Side-chain edits to a nanobody against a Pseudonocardia PadR protein

A single cysteine, set among leucines and acidic side chains on a largely helical surface, marked the site examined here. The target was the transcription regulator PadR C-terminal domain-containing protein from Pseudonocardia, possibly just one domain of it, and the binder was a nanobody (VHH).

Target sequence: MHPHRLEQLVASVPAGITDDQRSRLDAHVETADGCRARIERVRGDLRRALDGQGGDALDLACELDGLERVQQRVDGWLTALVDELSRARHSAHYGDGVPV

Starting nanobody: EVQLVESGGGLVKPGGSLRLSCAASGRGFSKSVIAWFRQAPGKEREFVSAIGTNGNTIYADSVKGRFTISRDNAKNSLYLQMNSLRAEDTAVYYCAALRPVYSRGGLIRSLYWGQGTLVTVSS

Modelled complex:
Amino acid sequence: MHPHRLEQLVASVPAGITDDQRSRLDAHVETADGCRARIERVRGDLRRALDGQGGDALDLACELDGLERVQQRVDGWLTALVDELSRARHSAHYGDGVPV
Amino acid sequence: EVQLVESGGGLVKPGGSLRLSCAASGRGFSKSVIAWFRQAPGKEREFVSAIGTNGNTIYADSVKGRFTISRDNAKNSLYLQMNSLRAEDTAVYYCAALRPVYSRGGLIRSLYWGQGTLVTVSS
Repeated sequence: MHPHRLEQLVASVPAGITDDQRSRLDAHVETADGCRARIERVRGDLRRALDGQGGDALDLACELDGLERVQQRVDGWLTALVDELSRARHSAHYGDGVPV
Repeated sequence: EVQLVESGGGLVKPGGSLRLSCAASGRGFSKSVIAWFRQAPGKEREFVSAIGTNGNTIYADSVKGRFTISRDNAKNSLYLQMNSLRAEDTAVYYCAALRPVYSRGGLIRSLYWGQGTLVTVSS
């Protein structure tokens, strides 16, 4: 997930989520960003291999394919969590016992 | 165990188009990264393009914008649409499959090659 899209998705999370919900969100965000960063490193290695600067282009393409499948799963989990947190806010009144 | 057979090569004039096909038999086509390579006479085999299991594509700079790779997992087939062909595109084109195989020692990758199809771009 592009960093700007990740930032927009996180910004859409309602105010007043619990500490546990915030901890879950932070863990998902860290995992998604870590996956993105690793993909960027492998893409850099692939560009170098295509320029004849070492490495095996097909092997790196295979590694990238595996990481992109992982990224789709991780970004899906984060998106689903943000949607869950948004629905939880709509179900609760602020005055009905949202503790702080 | 994957067998790969290329087809669609031939003689074409500069600026022309060809579509290469690669028919796969055996297991695991949909789980493989599939690629096109080419080898001109007296030159080393070079990477042309690859397509991942998720449909993401990679192109060598020399073909980007002119060639389009695609796959059809239902037909176990890989394609290369080659447009705006140039004399330097003359080569034997090979399809290749890289299949990851997980074992006790970790990831083992099996590489399979076709026999090639000749593309000649000439006036």

All structures were computed rather than measured, and every binding outcome was a prediction drawn from a modelled interface. Numbering is sequential along each chain and follows no antibody scheme. Residues belong to the nanobody unless marked as the target's. Each variant was made from, and compared with, the best design so far, called the reference.

(1) I58M changed a CDR2 isoleucine that rested against target L46 and A61. Predicted binding was weaker, and the starting design remained the reference. The variant could not be placed reliably on the target, but a flexible methionine may fill this nonpolar patch less well than a compact, β-branched side chain.

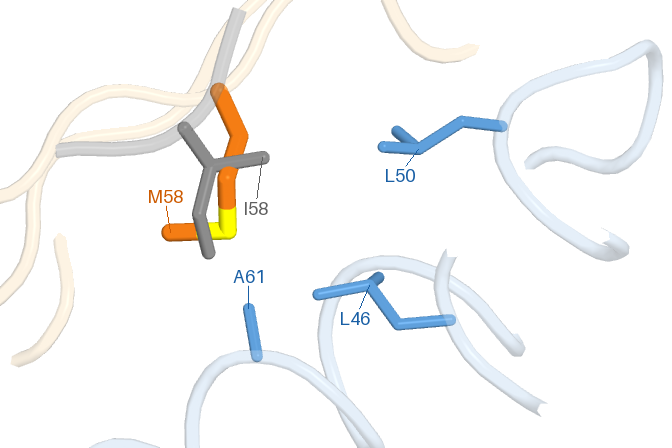
I58M beside target L46, L50 and A61, with the old side chain in gray, the new one in orange and target residues in blue. In every panel, a dashed line is a polar contact in that particular model; the text follows the consensus of the predictions, so the two can differ.

(2) N56Q+I58L lengthened the CDR2 asparagine that lay against and hydrogen-bonded to target E68, and moved the branch point of the residue touching target L46 and A61. Predicted affinity decreased sharply, and the pair was dropped. No dependable complex emerged. Loss of β-branching at position 58 may again have mattered, although the glutamine could also have contributed.

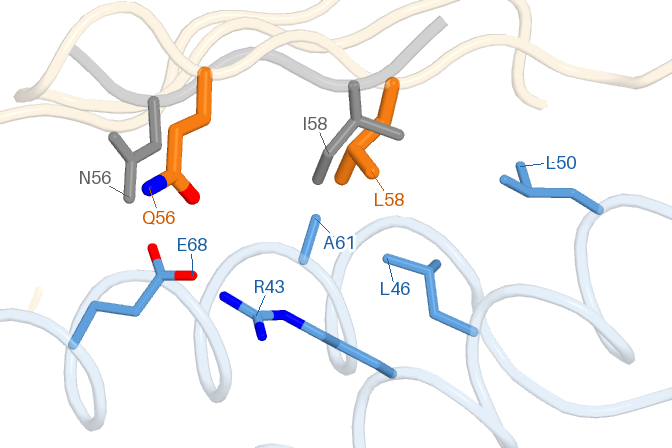
N56Q+I58L with target R43, L46, L50, A61 and E68.

(3) In N54H+R109A, histidine replaced another CDR2 hydrogen-bond partner of target E68, and alanine replaced a CDR3 arginine that grazed target D59. The variant was expected to be a much weaker binder and was not kept. Its binding geometry was uncertain. A disturbed hydrogen bond or the removal of positive charge near an acidic surface could each account for the result.

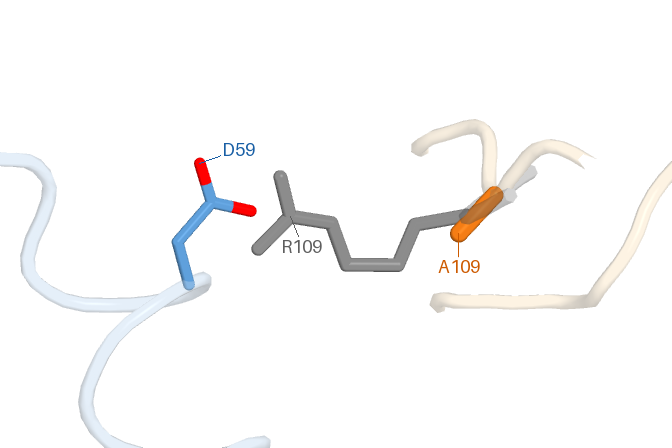
R109A near target D59, with the variant laid onto the pose of the reference.

(4) T53E altered a CDR2 threonine that hydrogen-bonded to target D65 and R69, and also met that aspartate through packing and a backbone hydrogen bond. The predicted effect was strongly negative, so threonine stayed. Although no reliable arrangement was found, glutamate would plausibly crowd this closely fitted spot and bring a repelling charge up to target D65.

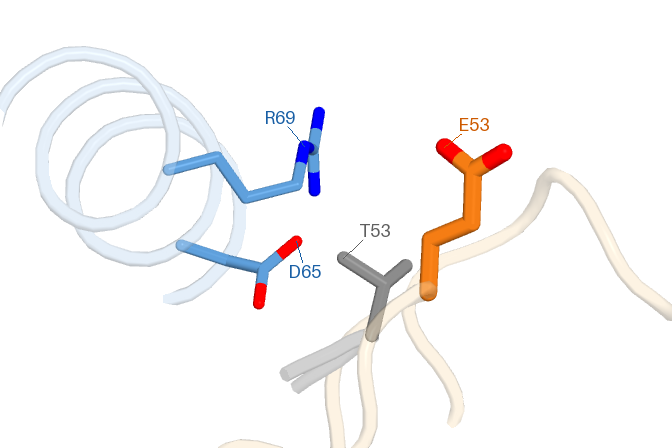
T53E with target D65 and R69.

(5) V33I+R109D enlarged the CDR1 valine lying against target C62 and D65, and reversed the charge of the arginine at the edge of target D59. Together the edits were expected to reduce affinity greatly, and neither was retained. The new contacts could not be established. Repulsion between the introduced aspartate and target D59 was a reasonable explanation, though its effect was not separated from that of the bulkier isoleucine.

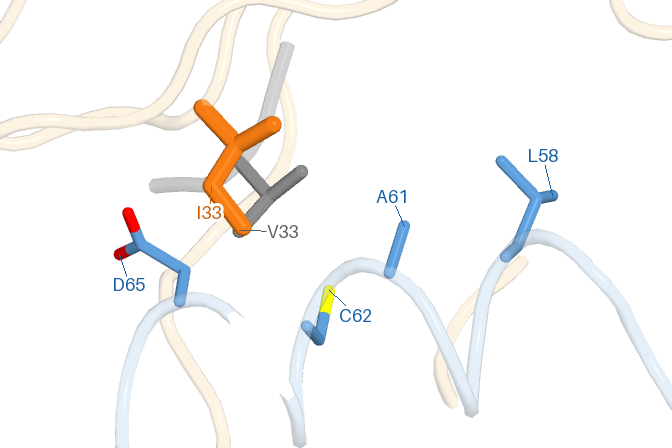
V33I among target L58, A61, C62 and D65.

(6) G52D+L111H involved two marginal contacts, that of a CDR2 glycine with target D65 and that of a CDR3 leucine with target L58. Predicted binding was far weaker, and the reference stood. Modelling gave no trustworthy placement. The added carboxylate may have been repelled by target D65, or the polar histidine may have been a poor neighbour for the target's leucine.

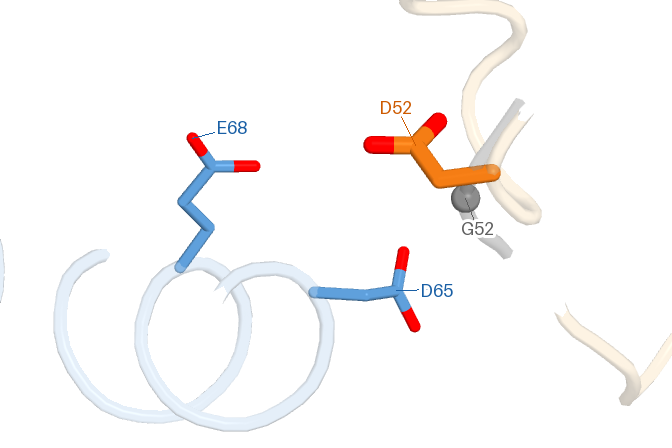
G52D near target D65 and E68.

(7) V33T+N56K put a hydroxyl where valine touched target C62 and D65, and a positive charge where asparagine hydrogen-bonded to target E68. Predicted affinity was essentially unchanged, and the edits were not carried forward. T33 contacted target L58, A61 and C62 and hydrogen-bonded to target D65. K56 formed a salt bridge with target E68 but also approached target R43, whose like charge may have offset any gain.

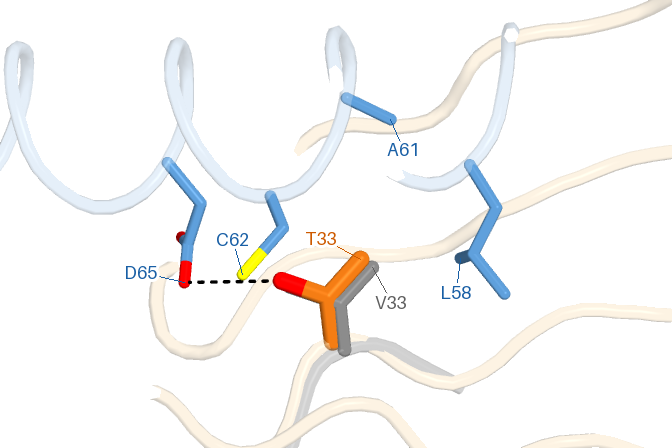
V33T with target L58, A61, C62 and D65.

(8) P100K replaced a CDR3 proline that had no consistent contact with the target. Predicted binding was stronger, and this variant became the reference. The lysine formed a salt bridge with target D59 and lay against target C62. As the only edit, it could be credited with the gain, probably because a long side chain with a charged tip suits a cysteine and an aspartate one helical turn apart.

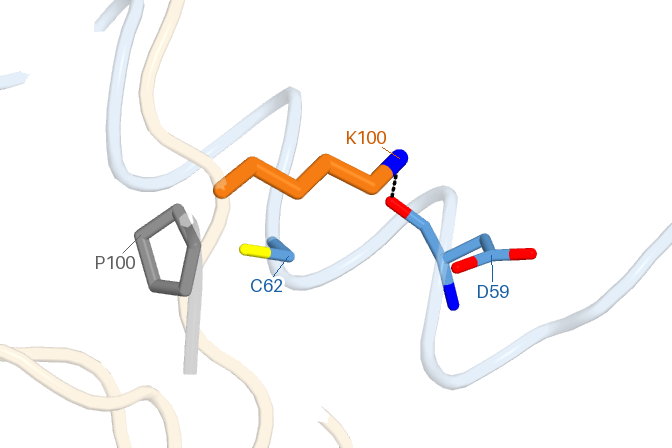
P100K with target D59 and C62.

(9) I58V+Y59R shortened the isoleucine on target L46 and A61 and replaced the adjacent CDR2 tyrosine, which only brushed target L50. The predicted effect was neutral, leaving the reference in place. V58 packed against target L46 and L50, R59 remained peripheral, and framework K64 no longer sat near the like charge of target R47. Valine may have been tolerated because it preserved the β-branched shape.

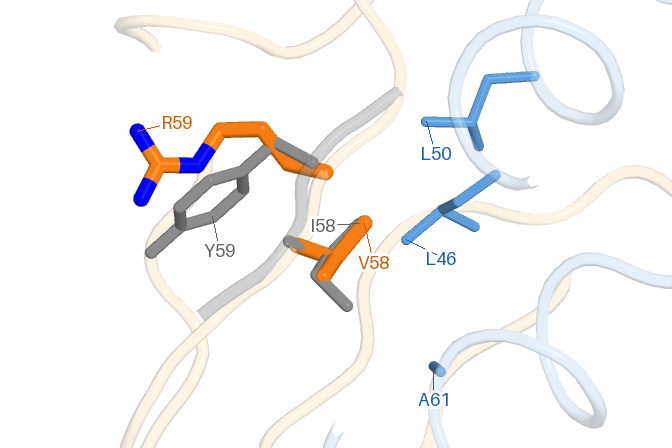
I58V+Y59R beside target L46, L50 and A61.

(10) N56P+L98V removed the asparagine bonded to target E68 and shortened a CDR3 leucine that covered target L58 and C62. A large decrease in predicted affinity followed, and the variant was set aside. Its position on the target was unresolved. Proline may have distorted the CDR2 backbone, while valine may have fallen short of the surface that leucine reached.

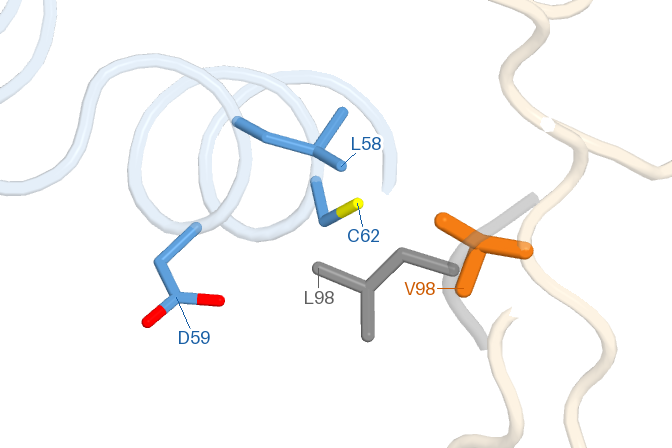
L98V with target L58, D59 and C62.

(11) Y59T exchanged the tyrosine at the fringe of target L50 for a much smaller residue. Predicted binding stayed about the same, and the reference was retained. The threonine made no persistent contact with the target, which suggested that the aromatic ring had contributed little to the interface.

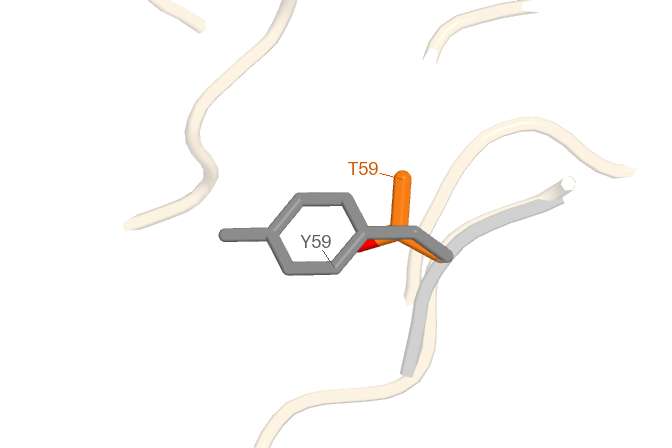
Y59T, with no target residue close enough to be drawn.

(12) A96F introduced an aromatic ring at the base of CDR3, where alanine had scarcely reached target L58. This edit was expected to reduce affinity severely and was discarded. No credible complex was obtained. Since F37 and L98 already pressed against target L58, there was probably too little room for another large side chain.

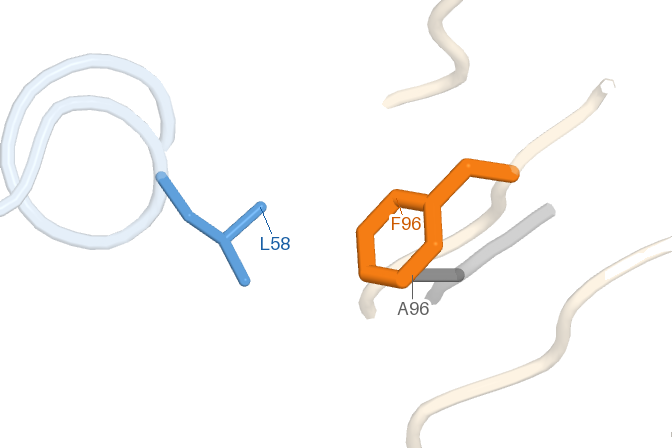
A96F next to target L58.

(13) V33T+I34L changed the valine on target C62 and D65 together with its CDR1 neighbour, which had no stable target contact. Predicted affinity increased, and both edits entered the reference. T33 packed against target A61 and C62 and hydrogen-bonded to target D65. L34 still made no regular contact, but A35 now met target L58. Threonine offers the aspartate a hydroxyl while keeping valine's shape, and leucine may have adjusted the local fold. Their shares were unclear, particularly as V33T+N56K had been neutral.

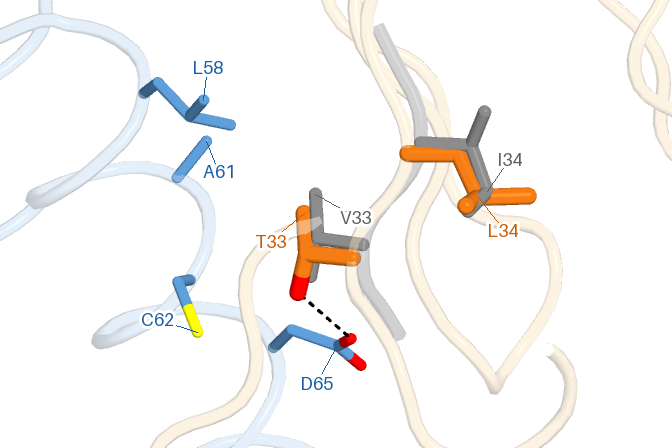
V33T+I34L with target L58, A61, C62 and D65.

(14) G52L+N56E added a side chain to the glycine that skimmed target D65 and placed an acid where asparagine hydrogen-bonded to target E68. The variant was expected to be a stronger binder and became the new reference. L52 packed against target L64 and D65, and I58 gained contact with target L50. E56 formed a salt bridge with target R43, although it lay near the like charge of target E68. The added packing and ion pair together presumably outweighed that repulsion.

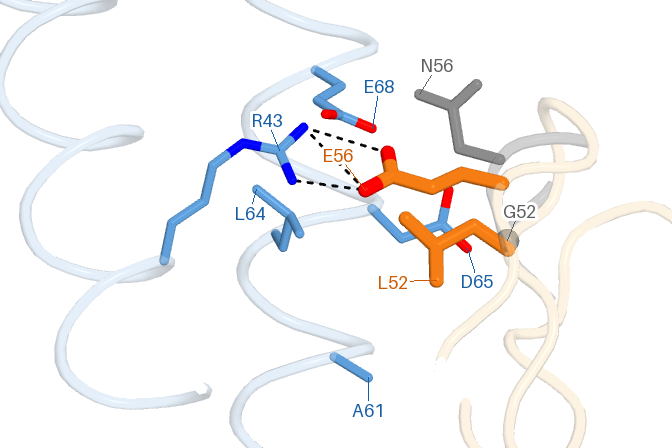
G52L+N56E among target R43, A61, L64, D65 and E68.

(15) T33I+R99S replaced the threonine that touched target A61 and C62 and bonded to target D65, along with a CDR3 arginine in glancing contact with target C62. The predicted effect was negative, and neither edit was adopted. I33 touched target L58, A61, C62 and D65 but could not supply the hydrogen bond, and S99 had no lasting contact. L52 gained target A61, whereas A35 lost target L58 and K100 lost its salt bridge to target D59. Broader packing apparently did not compensate for these losses.

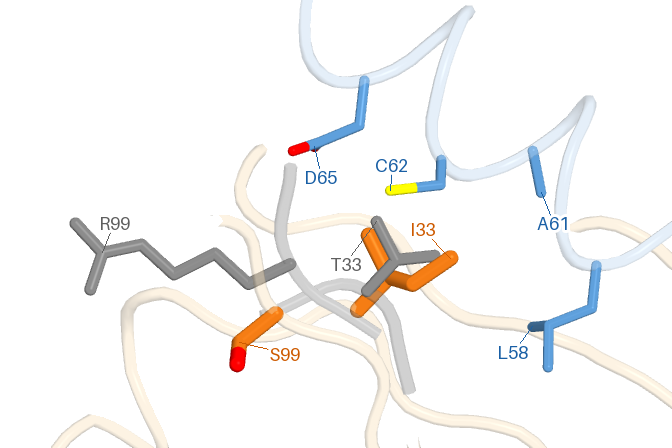
T33I+R99S with target L58, A61, C62 and D65.

(16) L52H+K100N changed the leucine on target L64 and D65 and the lysine that paired with target D59 and lay on target C62. Predicted binding was much weaker, so the reference was unchanged. The models did not settle on a convincing interface. Asparagine lacks the reach and charge of lysine, and histidine is more polar than leucine, so either edit could have been responsible.

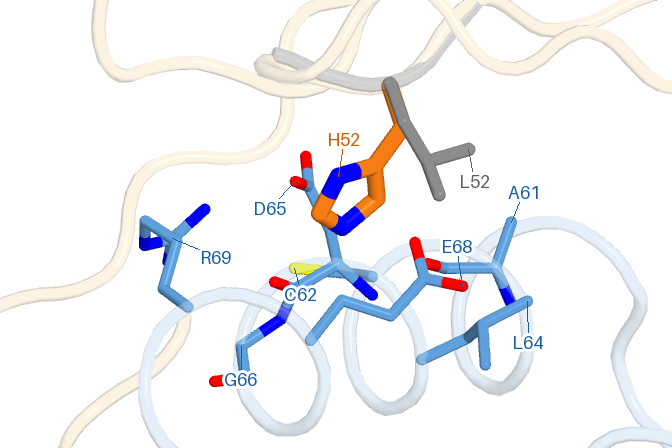
L52H near target A61, L64, D65 and E68, with the variant superimposed on the pose of the reference.

(17) T33I+L98D removed the hydroxyl bonded to target D65, at a position also touching target A61 and C62, and put a charge in place of the leucine on target L58 and C62. Predicted affinity decreased, and the variant was not kept. I33 contacted target C62 and D65, while D98 retained only target C62. A35 lost target L58, and target R47 lost both its salt bridge with framework D61 and its proximity to the nanobody's K64. The missing hydrogen bond and poorer coverage of target L58 were likely contributors.

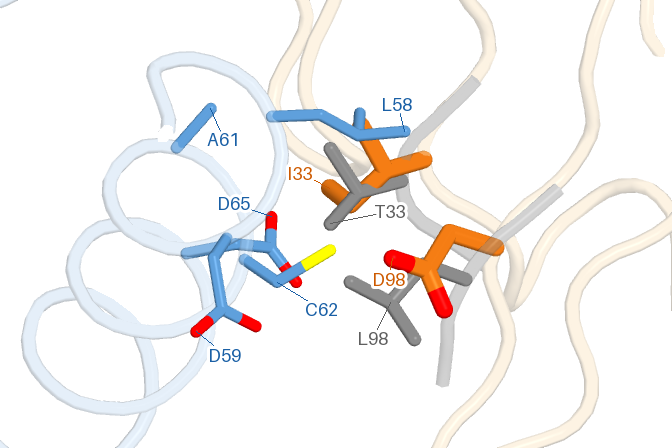
T33I+L98D with target L58, D59, A61, C62 and D65.

The best design overall was variant 14, which carried V33T+I34L+G52L+N56E+P100K. Its predicted binding was far stronger than that of the starting nanobody, and its interface was modelled with confidence.

Final nanobody: EVQLVESGGGLVKPGGSLRLSCAASGRGFSKSTLAWFRQAPGKEREFVSAILTNGETIYADSVKGRFTISRDNAKNSLYLQMNSLRAEDTAVYYCAALRKVYSRGGLIRSLYWGQGTLVTVSS

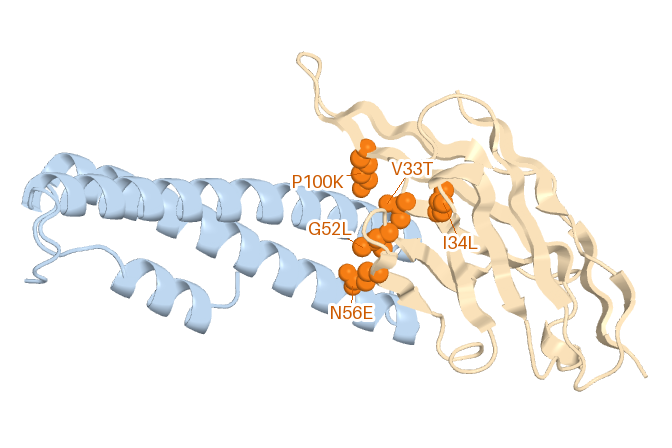
The whole final complex, with the target in pale blue, the nanobody in pale orange and side chains that differ from the start as orange spheres.

Taken together, the predictions favored a closely fitted nonpolar core. A35, F37 and L98 surrounded target L58, F47 covered target L50 and A57, and L52 extended the packing to target L64. Position 58 appeared to need a β-branched hydrophobic residue, isoleucine or valine, against target L46, whereas position 59 accepted quite different side chains.

Around that core, the predictions favored small hydrogen-bonding residues and matched charges. Threonines at 33 and 53 engaged target D65, and N54 engaged target E68. Lysine at 100, the only gain traced to a single edit, paired with target D59, as did R109 in the final model, while E56 and D61 paired with target R43 and R47, respectively. The clearest things to avoid were glutamate at 53, a bulky ring at 96 and, less severely, methionine at 58. Paired edits also argued, with less certainty, against acidic or polar residues at 52, isoleucine at 33, proline at 56, shorter side chains at 98, and loss of positive charge at 100 or 109.